Student: What is the target, and where does the binder sit?

Tutor: It is a MarR family winged helix-turn-helix transcriptional regulator from Actinomadura. A 91-residue minibinder lies against a mostly helical site with both hydrophobic and charged side chains. All structures and outcomes here are model predictions, untested by experiment.

Student: The target sequence is: MEAAAGEQIGLGGALVRITFLVNSLYTEVSREYGLTPQQGKLLCVVLQRPHGMRELGQVLGLAKSSLTGLVDRTAQHGLVRREPDPRDARAVQVAITEPGGRIADAFHRETIRRVEELPAHLGREDRDRLLDLLGGTVLVNEARALALGPADCG

The starting binder is: SFLDRLRSFVERTFFYIFEDSDSDAYNDAIRFINDVFDALDDDGDGDDDRDQILRVIEALEKLLNSPKFSPSEKRGIRRLIRALAYVYEEL

Predicted structure:
């Protein structure tokens, strides 16, 4: 589908186009760290905490077979490992390794640094207002999943 | 369970609020909130979902009063409180 050219930027259009800018930076930084974009995403997700395979598939938007391949390739490079779930020894979770944690942290920080250059033309007061409005929007939408029943948050 | 989802949401949000903080601030905040969630978990079926959200909001407000956290971290906590208040009203 081709995007309509010449439209005025409304709020929705701005939000859609900012995702393209952010994704482009994310892809660029991933390559500089020797990661595929999916590997970078996996590392950032499990950096927060270990995740079960079903949960990871939902977060990453991947079918089980694709996720298994991604996890195996990332584990082969020593960045993640499969381990027993401490709450259920019959379940498996994916956890970050020490080397994976160092790489994921550096990758995450560089990505954020570059993404934060996008609004660098704004003064401090305007950047603070943007964070409050946009961050609030993100949190409200993420929190709605709590009210809708079993959501795979995290 | 609702309590498990609430805990995961708050923990993920804390990770981002404190990502540029020293480890002491993050560890203090996460330990405090985990104690709150452990207490809620111990109450079992005693609290409904609205009561659990309200107790978490009250706990988060205590963090706003602490001198351990920066203005930026407190702004993040306030945004979390507002998001939880939105869910409270929907329940």
């Amino acid at each position: 589908m081709e995007a309509a050219a010449g439209e005025q930027i409304g709020l929705g259009g701005a939000l859609v186009r900012i995702t393209f800018l952010v994704n482009s930076l994310y892809t660029e930084v991933s390559r500089e760290y020797g990661l595929t974009p999916q590997q970078g995403k996996l590392l950032c997700v499990v950096l927060q905490r270990p995740h079960g395979m079903r949960e990871l598939g939902q977060v990453l938007g991947l079918a089980k077979s694709s996720l298994t391949g991604l996890v195996d390739r990332t584990a082969q490079h020593g960045l993640v490992r499969r381990e027993p779930d401490p709450r259920d020894a019959r379940a498996v979770q994916v956890a970050i390794t020490e080397p994976g944690g160092r790489i994921a942290d550096a990758f995450h920080r560089e990505t954020i640094r570059r993404v934060e250059e996008l609004p660098a033309h704004l003064g401090r007061e305007d950047r603070d207002r943007l964070l409050d409005l946009l961050g609030g929007t993100v949190l409200v939408n993420e929190a709605r999943a709590l009210a809708l029943g079993p959501a795979d948050c995290g | 369970s609702f309590l498990d989802r609430l805990r995961s949401f708050v923990e993920r949000t804390f990770f981002y609020i404190f990502e540029d903080s020293d480890s002491d601030a993050y560890n203090d905040a996460i330990r405090f909130i985990n104690d709150v969630f452990d207490a809620l978990d111990d109450d079992g079926d005693g609290d409904d979902d609205r009561d659990q959200i309200l107790r978490v909001i009250e706990a988060l407000e205590k963090l706003l009063n602490s001198p351990k956290f920066s203005p930026s971290e407190k702004r993040g906590i306030r945004r979390l409180i507002r998001a939880l208040a939105y869910v409270y009203e929907e329940l």

Each design modifies the template, the best binder so far. What does F9I do? Binder Phe9, in helix 1, rests against target Leu139, Glu142, Ala143 and Leu146.

Tutor: It ranks about level with the template. Ile9 reaches only Ala143 and Leu146, so a smaller hydrophobic side chain seems sufficient.

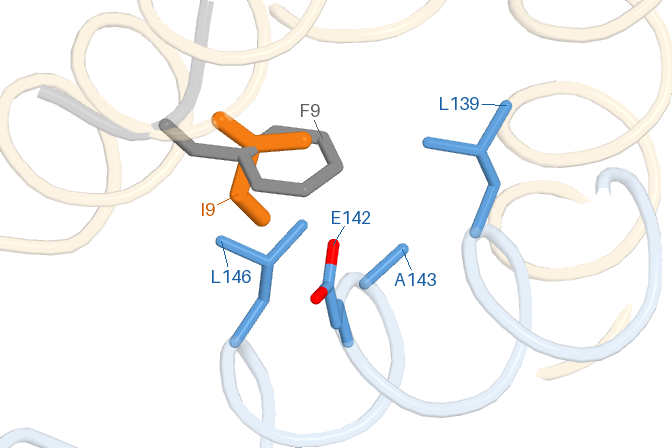
F9I beside target Leu139, Glu142, Ala143 and Leu146, with the old side chain gray, the new one orange and target residues blue. In every panel, a dashed line is a polar contact in that particular model; the discussion ignores those that don't recur across predictions.

Student: And F15I, where the helix 1 ring touches target Gln48?

Tutor: Predicted binding is essentially unchanged. Ile15 has no lasting target contact, while binder Val87 picks up target Arg144. The ring appears dispensable here.

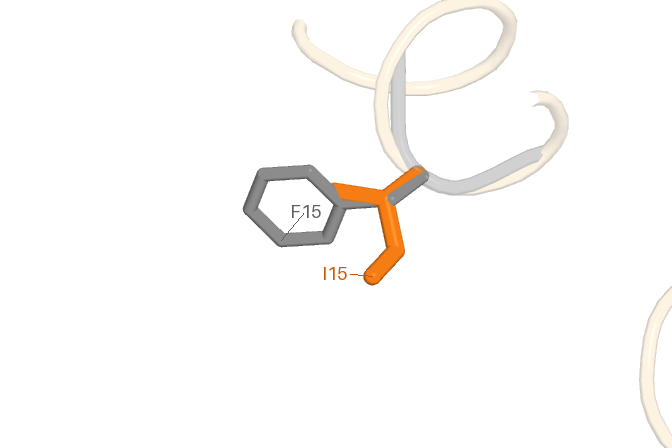
F15I, with the old binder laid onto the new pose and no target residue close enough to draw.

Student: F2A removes a ring near the start of helix 1 that lies against target Leu146.

Tutor: The modelled interaction holds steady. Ala2 loses that contact, which probably contributes little.

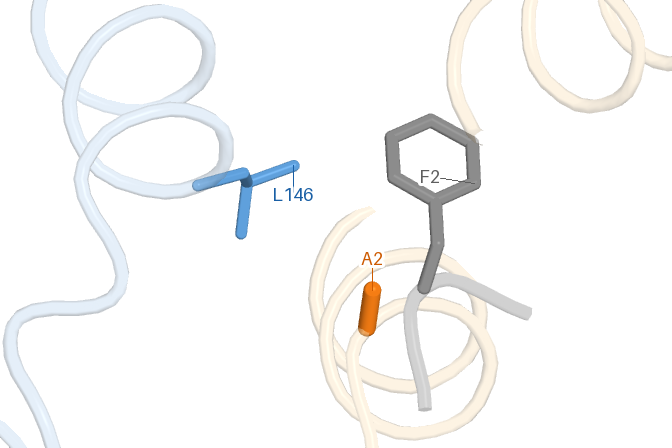
F2A beside target Leu146.

Student: What about L84K? Binder Leu84, in helix 4, only grazes target Leu146.

Tutor: The modelled interface deteriorates sharply, and no reliable pose emerges. Such a faint contact hardly explains this; perhaps the leucine supports the binder's own core, where a charge would be costly.

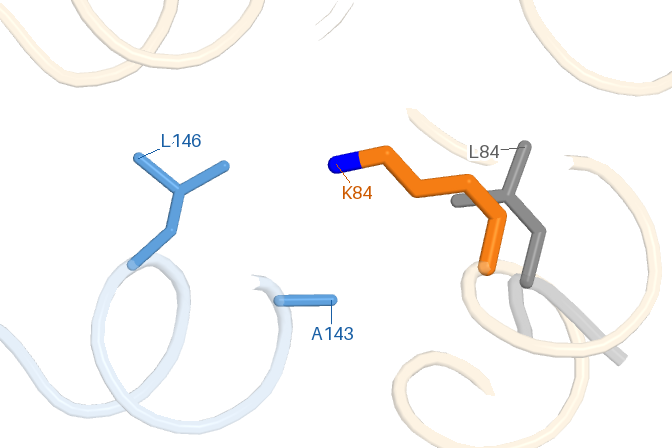
L84K near target Ala143 and Leu146.

Student: V87P puts proline late in helix 4, where valine meets target Ala143.

Tutor: It scores about the same. Pro87 makes no persistent target contact. Proline disrupts helices, but may be tolerated this close to the chain's end.

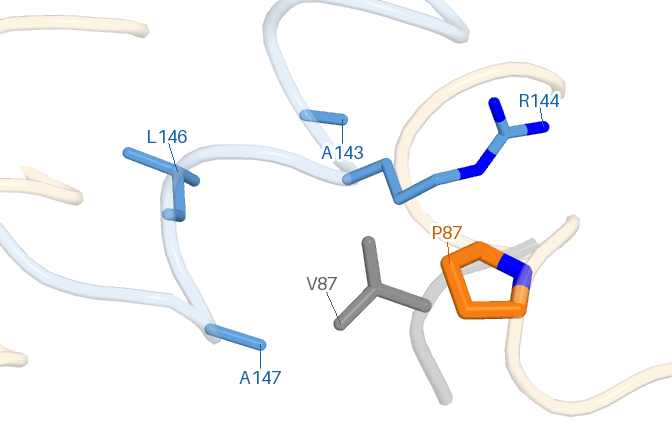
V87P near target Ala143, Arg144, Leu146 and Ala147.

Student: Suppose R5I, F9V, F15Y and E90F come together. Binder Arg5 hydrogen-bonds to the backbone of target Leu146 and touches Gly149 and Pro150. The phenylalanines have their starting contacts, and binder Glu90 brushes target Arg144.

Tutor: This design ranks far worse, with no dependable pose. Isoleucine cannot make the arginine's side-chain hydrogen bond, which may matter, but no substitution can be singled out.

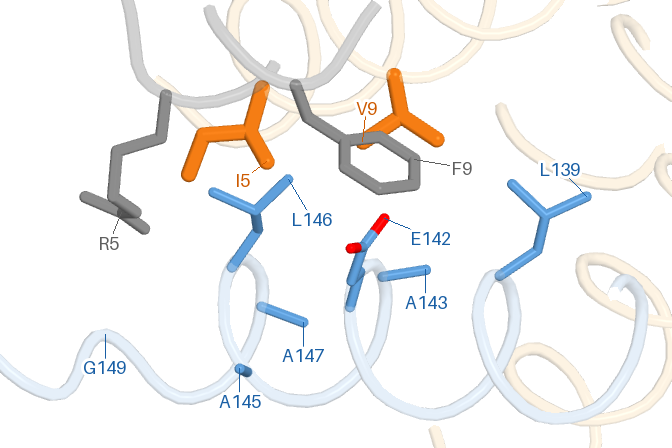
F9V and R5I near target Leu139, Glu142, Ala143, Leu146 and Gly149.

Student: How does A83K fare? Binder Ala83, in helix 4, nestles against target Leu139 and Val140.

Tutor: Predicted binding is much weaker, and the binder has no convincing placement. A long, charged side chain probably fits badly against that close hydrophobic surface.

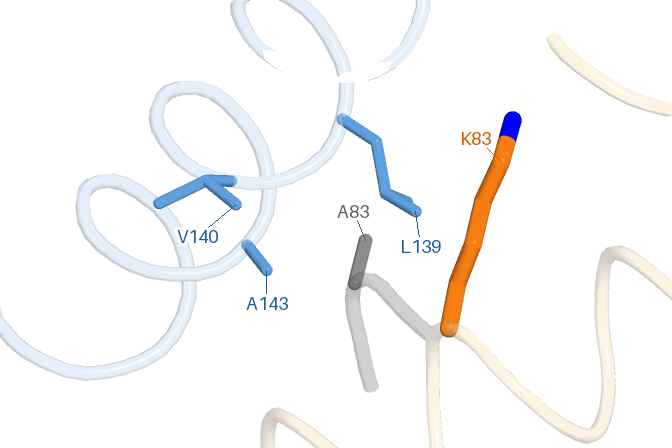
A83K beside target Leu139, Val140 and Ala143.

Student: R5W alone replaces the arginine that bonds to the backbone of target Leu146 and touches Gly149 and Pro150.

Tutor: The modelled interaction gets weaker. Trp5 touches only Leu146, without the hydrogen bond, and binder Phe2 loses its hold on that leucine. Arginine's reach and flexible hydrogen-bonding tip likely suit this spot better than a rigid ring.

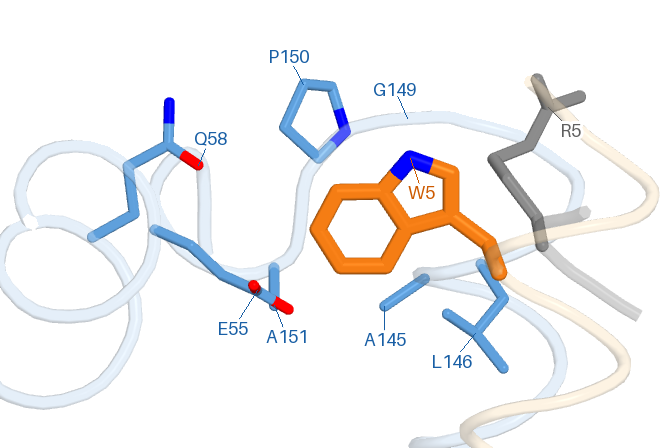
R5W near target Leu146, Gly149, Pro150 and neighboring residues.

Student: E90K reverses a charge at the end of helix 4, in faint contact with target Arg144.

Tutor: The ranking hardly moves. Lys90 forms no regular target contact, and the glutamate seemingly offers little to lose in this template.

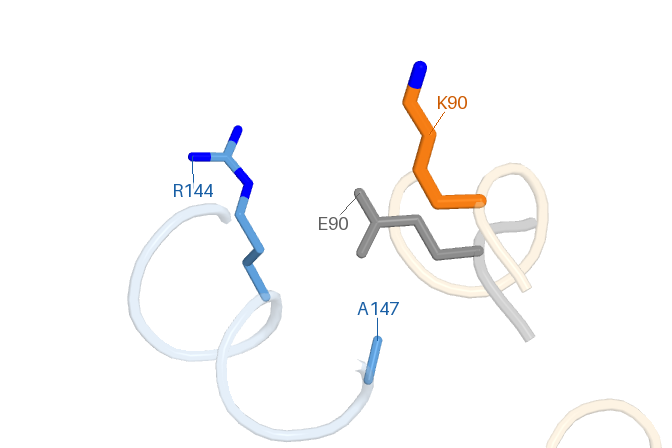
E90K near target Arg144 and Ala147.

Student: What happens with E19Y? Binder Glu19, in the loop after helix 1, hydrogen-bonds to target His108.

Tutor: The modelled interface improves greatly, and this becomes the template. Tyr19 lies against target Leu47, His108 and Arg109 and hydrogen-bonds to Asp105. Its broad ring and polar tip probably suit this mixed surface. The gain comes even though binder Thr13 loses target Leu139 and binder Arg79 loses its salt bridge to target Asp132.

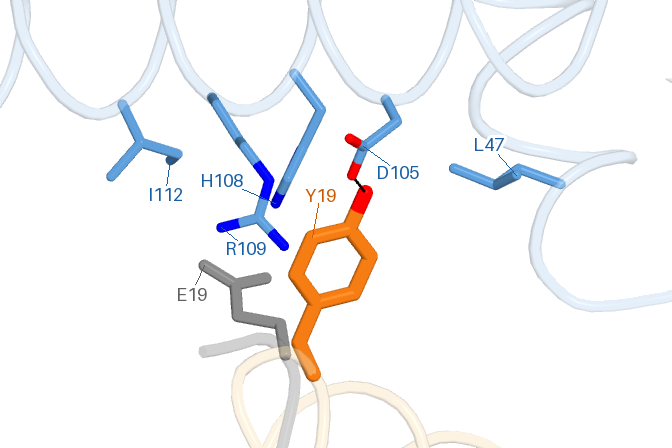
E19Y among target Leu47, Asp105, His108, Arg109 and Ile112.

Student: Take R5Y, F9Y, Y19R and Y86M together. Binder Arg5 and Phe9 hold the patch around target Leu146, Tyr19 has its new contacts, and binder Tyr86, in helix 4, covers target Val140 and Arg144.

Tutor: That scores far below the template. Tyr5 touches Leu146 without the hydrogen bond, while Tyr9 keeps the old packing and bonds to the Leu139 backbone. Arg19 trades the ring's contacts for a salt bridge with target Glu116, and Met86 retains only Val140. The losses at 5 and 19 are plausible causes, though neither is isolated.

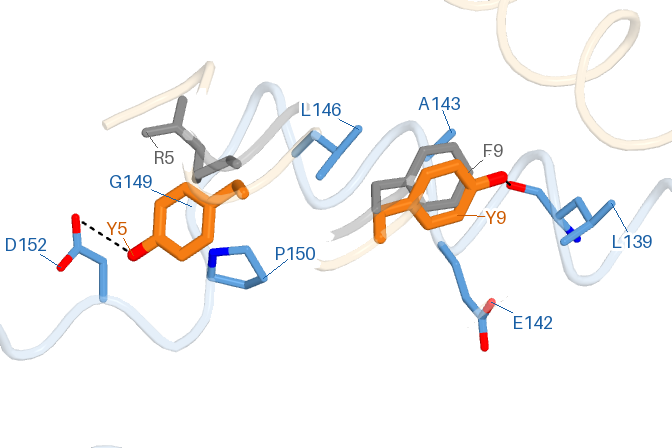
F9Y and R5Y near target Leu139, Glu142, Ala143, Leu146, Gly149 and Pro150.

Student: And S8D? Binder Ser8, in helix 1, just reaches target Arg49.

Tutor: Predicted binding stays about the same. Asp8 forms a salt bridge with that arginine but also sits near target Glu55, so attraction and repulsion may cancel. Binder Arg12, Thr13 and Arg79 regain target Gln48, Leu139 and Asp132, respectively.

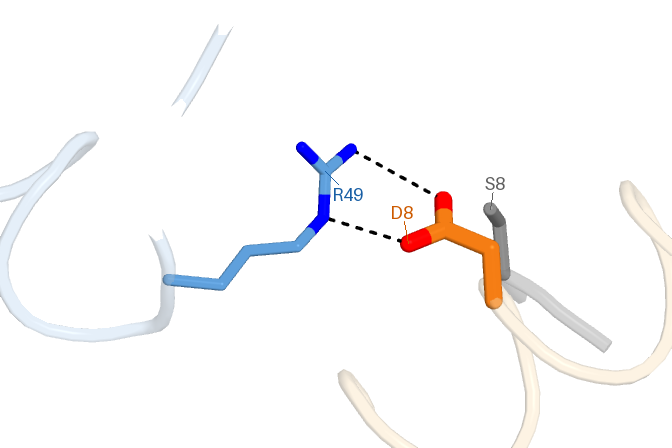
S8D beside target Arg49.

Student: R79N, R82K, A83L and E90W all alter helix 4. In the template, these positions respectively touch target Leu131, pair with Asp132, meet Leu139 and Val140, and pair with Arg144.

Tutor: The modelled interaction gets much weaker. Asn79 and Lys82 disengage, Trp90 only skims Arg144 and Ala147, and Leu83 extends to Ala143. The pose shifts: binder Leu6 and Val87 gain target Leu146, but Phe9, Tyr19 and Tyr86 lose target Leu139, Leu47 and Val140, respectively. Lost salt bridges or crowding at 83 could be responsible.

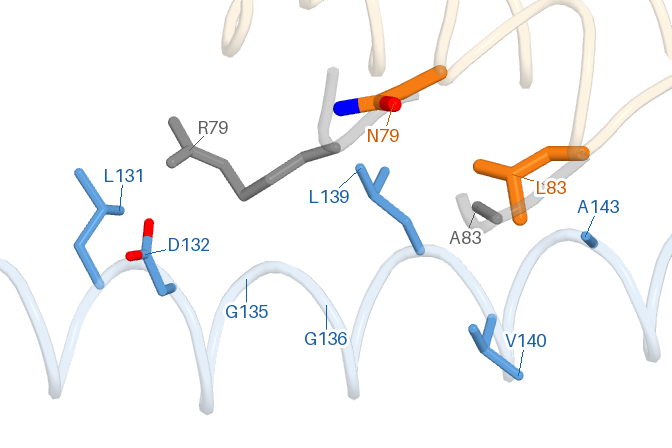
A83L and R79N near target Leu131, Asp132, Leu139, Val140 and Ala143.

Student: What about F15Y, Y16H, Y19F and A83L? Binder Phe15 now touches target Leu47 and Gln48, and binder Tyr16 grazes target Cys44 and His108. Tyr19 still bonds to target Asp105, and Ala83 meets target Leu139 and Val140.

Tutor: It ranks far worse. Tyr15 touches Leu47 and His108, and His16 makes no stable contact. Phe19 keeps His108 and Arg109, adding a backbone hydrogen bond to the latter, but loses Leu47 and Asp105. Leu83 again reaches Ala143, while binder Phe9, Arg79 and Arg82 lose target Leu139, Leu131 and Asp132, respectively. Bulk at 83 is again a suspect, though only as part of a group.

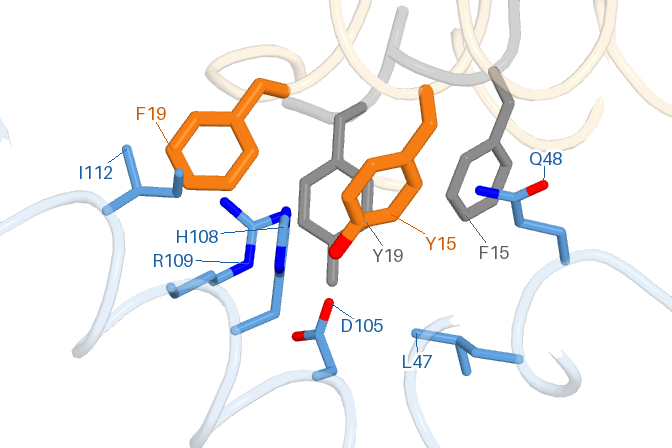
Y19F and F15Y near target Leu47, Gln48, Asp105, His108 and Arg109.

Student: Consider S8D, F14L, D49R and Y86I. Binder Ser8 is marginally in touch with target Arg49, and binder Tyr86 covers target Val140 and Arg144. Binder Phe14, in helix 1, and Asp49, in helix 3, have no consistent target contact.

Tutor: Predicted binding is stronger, and all of these substitutions enter the template. Asp8 pairs with target Arg49, still near Glu55. The binder's own Arg49 hydrogen-bonds to the backbone of target Ala147, Ile86 keeps Val140, and Leu14 stays off the target. Binder Leu6, Thr13 and Arg79 also gain target Leu146, Leu139 and Asp132, respectively. The new backbone bond may help, but the credit belongs to the set; S8D alone makes little difference.

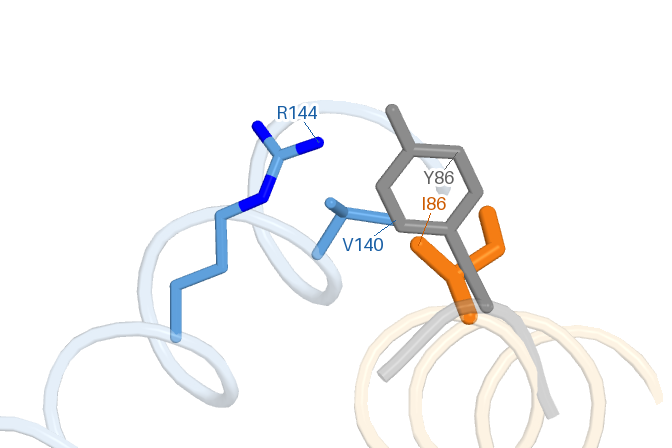
Y86I beside target Val140 and Arg144.

Student: R50K changes a helix 3 residue with no sustained target contact.

Tutor: The modelled interface is about as good as before. Lys50 also stays clear of the target and preserves the charge, which probably explains the tolerance.

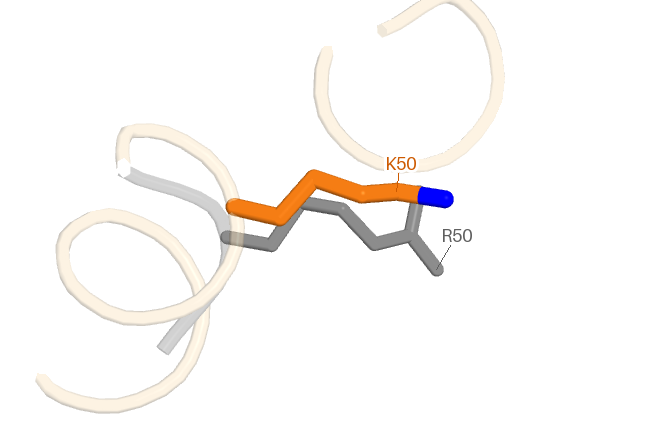
R50K, with no target residue close enough to draw.

Student: What does Y19F do alone? The tyrosine touches target Leu47, His108 and Arg109 and bonds to Asp105.

Tutor: It scores below the template. Phe19 keeps His108 and Arg109 but loses Leu47 and the Asp105 bond. Since only the hydroxyl is removed, that group likely contributes its own bond and helps seat the ring.

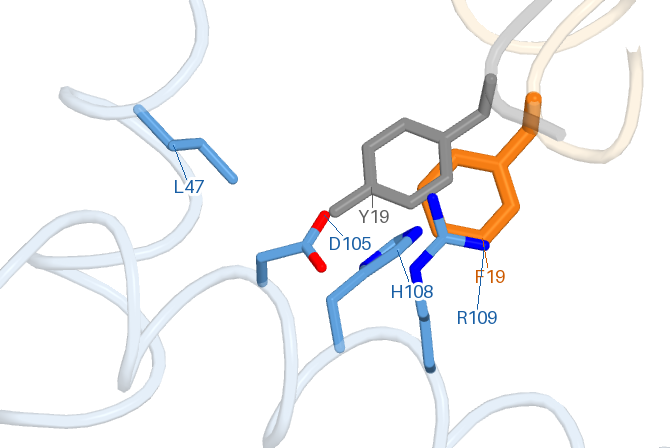
Y19F among target Leu47, Asp105, His108 and Arg109.

Student: And A39S, at a helix 2 position that does not engage the target?

Tutor: The ranking is much the same, and Ser39 remains out of contact. Binder Arg5 gains a salt bridge to target Asp152 and binder Leu6 loses target Leu146, with no evident net effect.

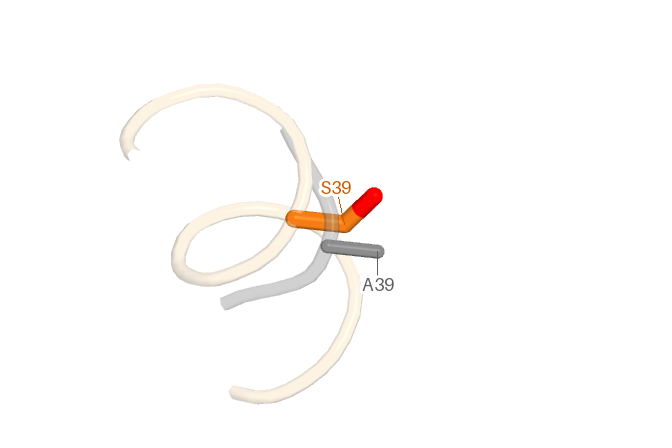
A39S, with no target residue close enough to draw.

Student: Which design is best overall?

Tutor: The one carrying E19Y plus S8D, F14L, D49R and Y86I. It ranks far better than the start and has a confidently predicted interface.

Its sequence is: SFLDRLRDFVERTLFYIFYDSDSDAYNDAIRFINDVFDALDDDGDGDDRRDQILRVIEALEKLLNSPKFSPSEKRGIRRLIRALAIVYEEL

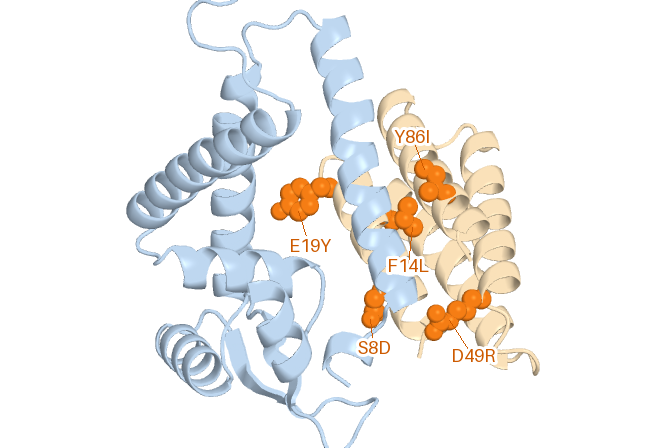
The whole final complex, with the target pale blue, the binder pale orange and side chains that differ from the start as orange spheres.

Student: So what does this target want from a binder?

Tutor: The predictions favor tyrosine at binder position 19, its ring against target Leu47, His108 and Arg109 and its hydroxyl available to Asp105. They also favor arginine at 5, bonding to the backbone of target Leu146.

Along the target's Leu139 to Leu146 stretch, they favor hydrophobic packing, with phenylalanine or isoleucine at binder position 9, a small alanine at 83 and leucine retained at 84. Binder Asp8, Arg49 and Ile86 have support only as a group with Leu14. Binder positions 2, 15, 39, 50, 87 and 90 tolerate the single substitutions tried.

The models argue against lysine at 83 or 84, tryptophan at 5 and removing the hydroxyl at 19. Leucine at 83 is doubtful too, although it appears only alongside other substitutions.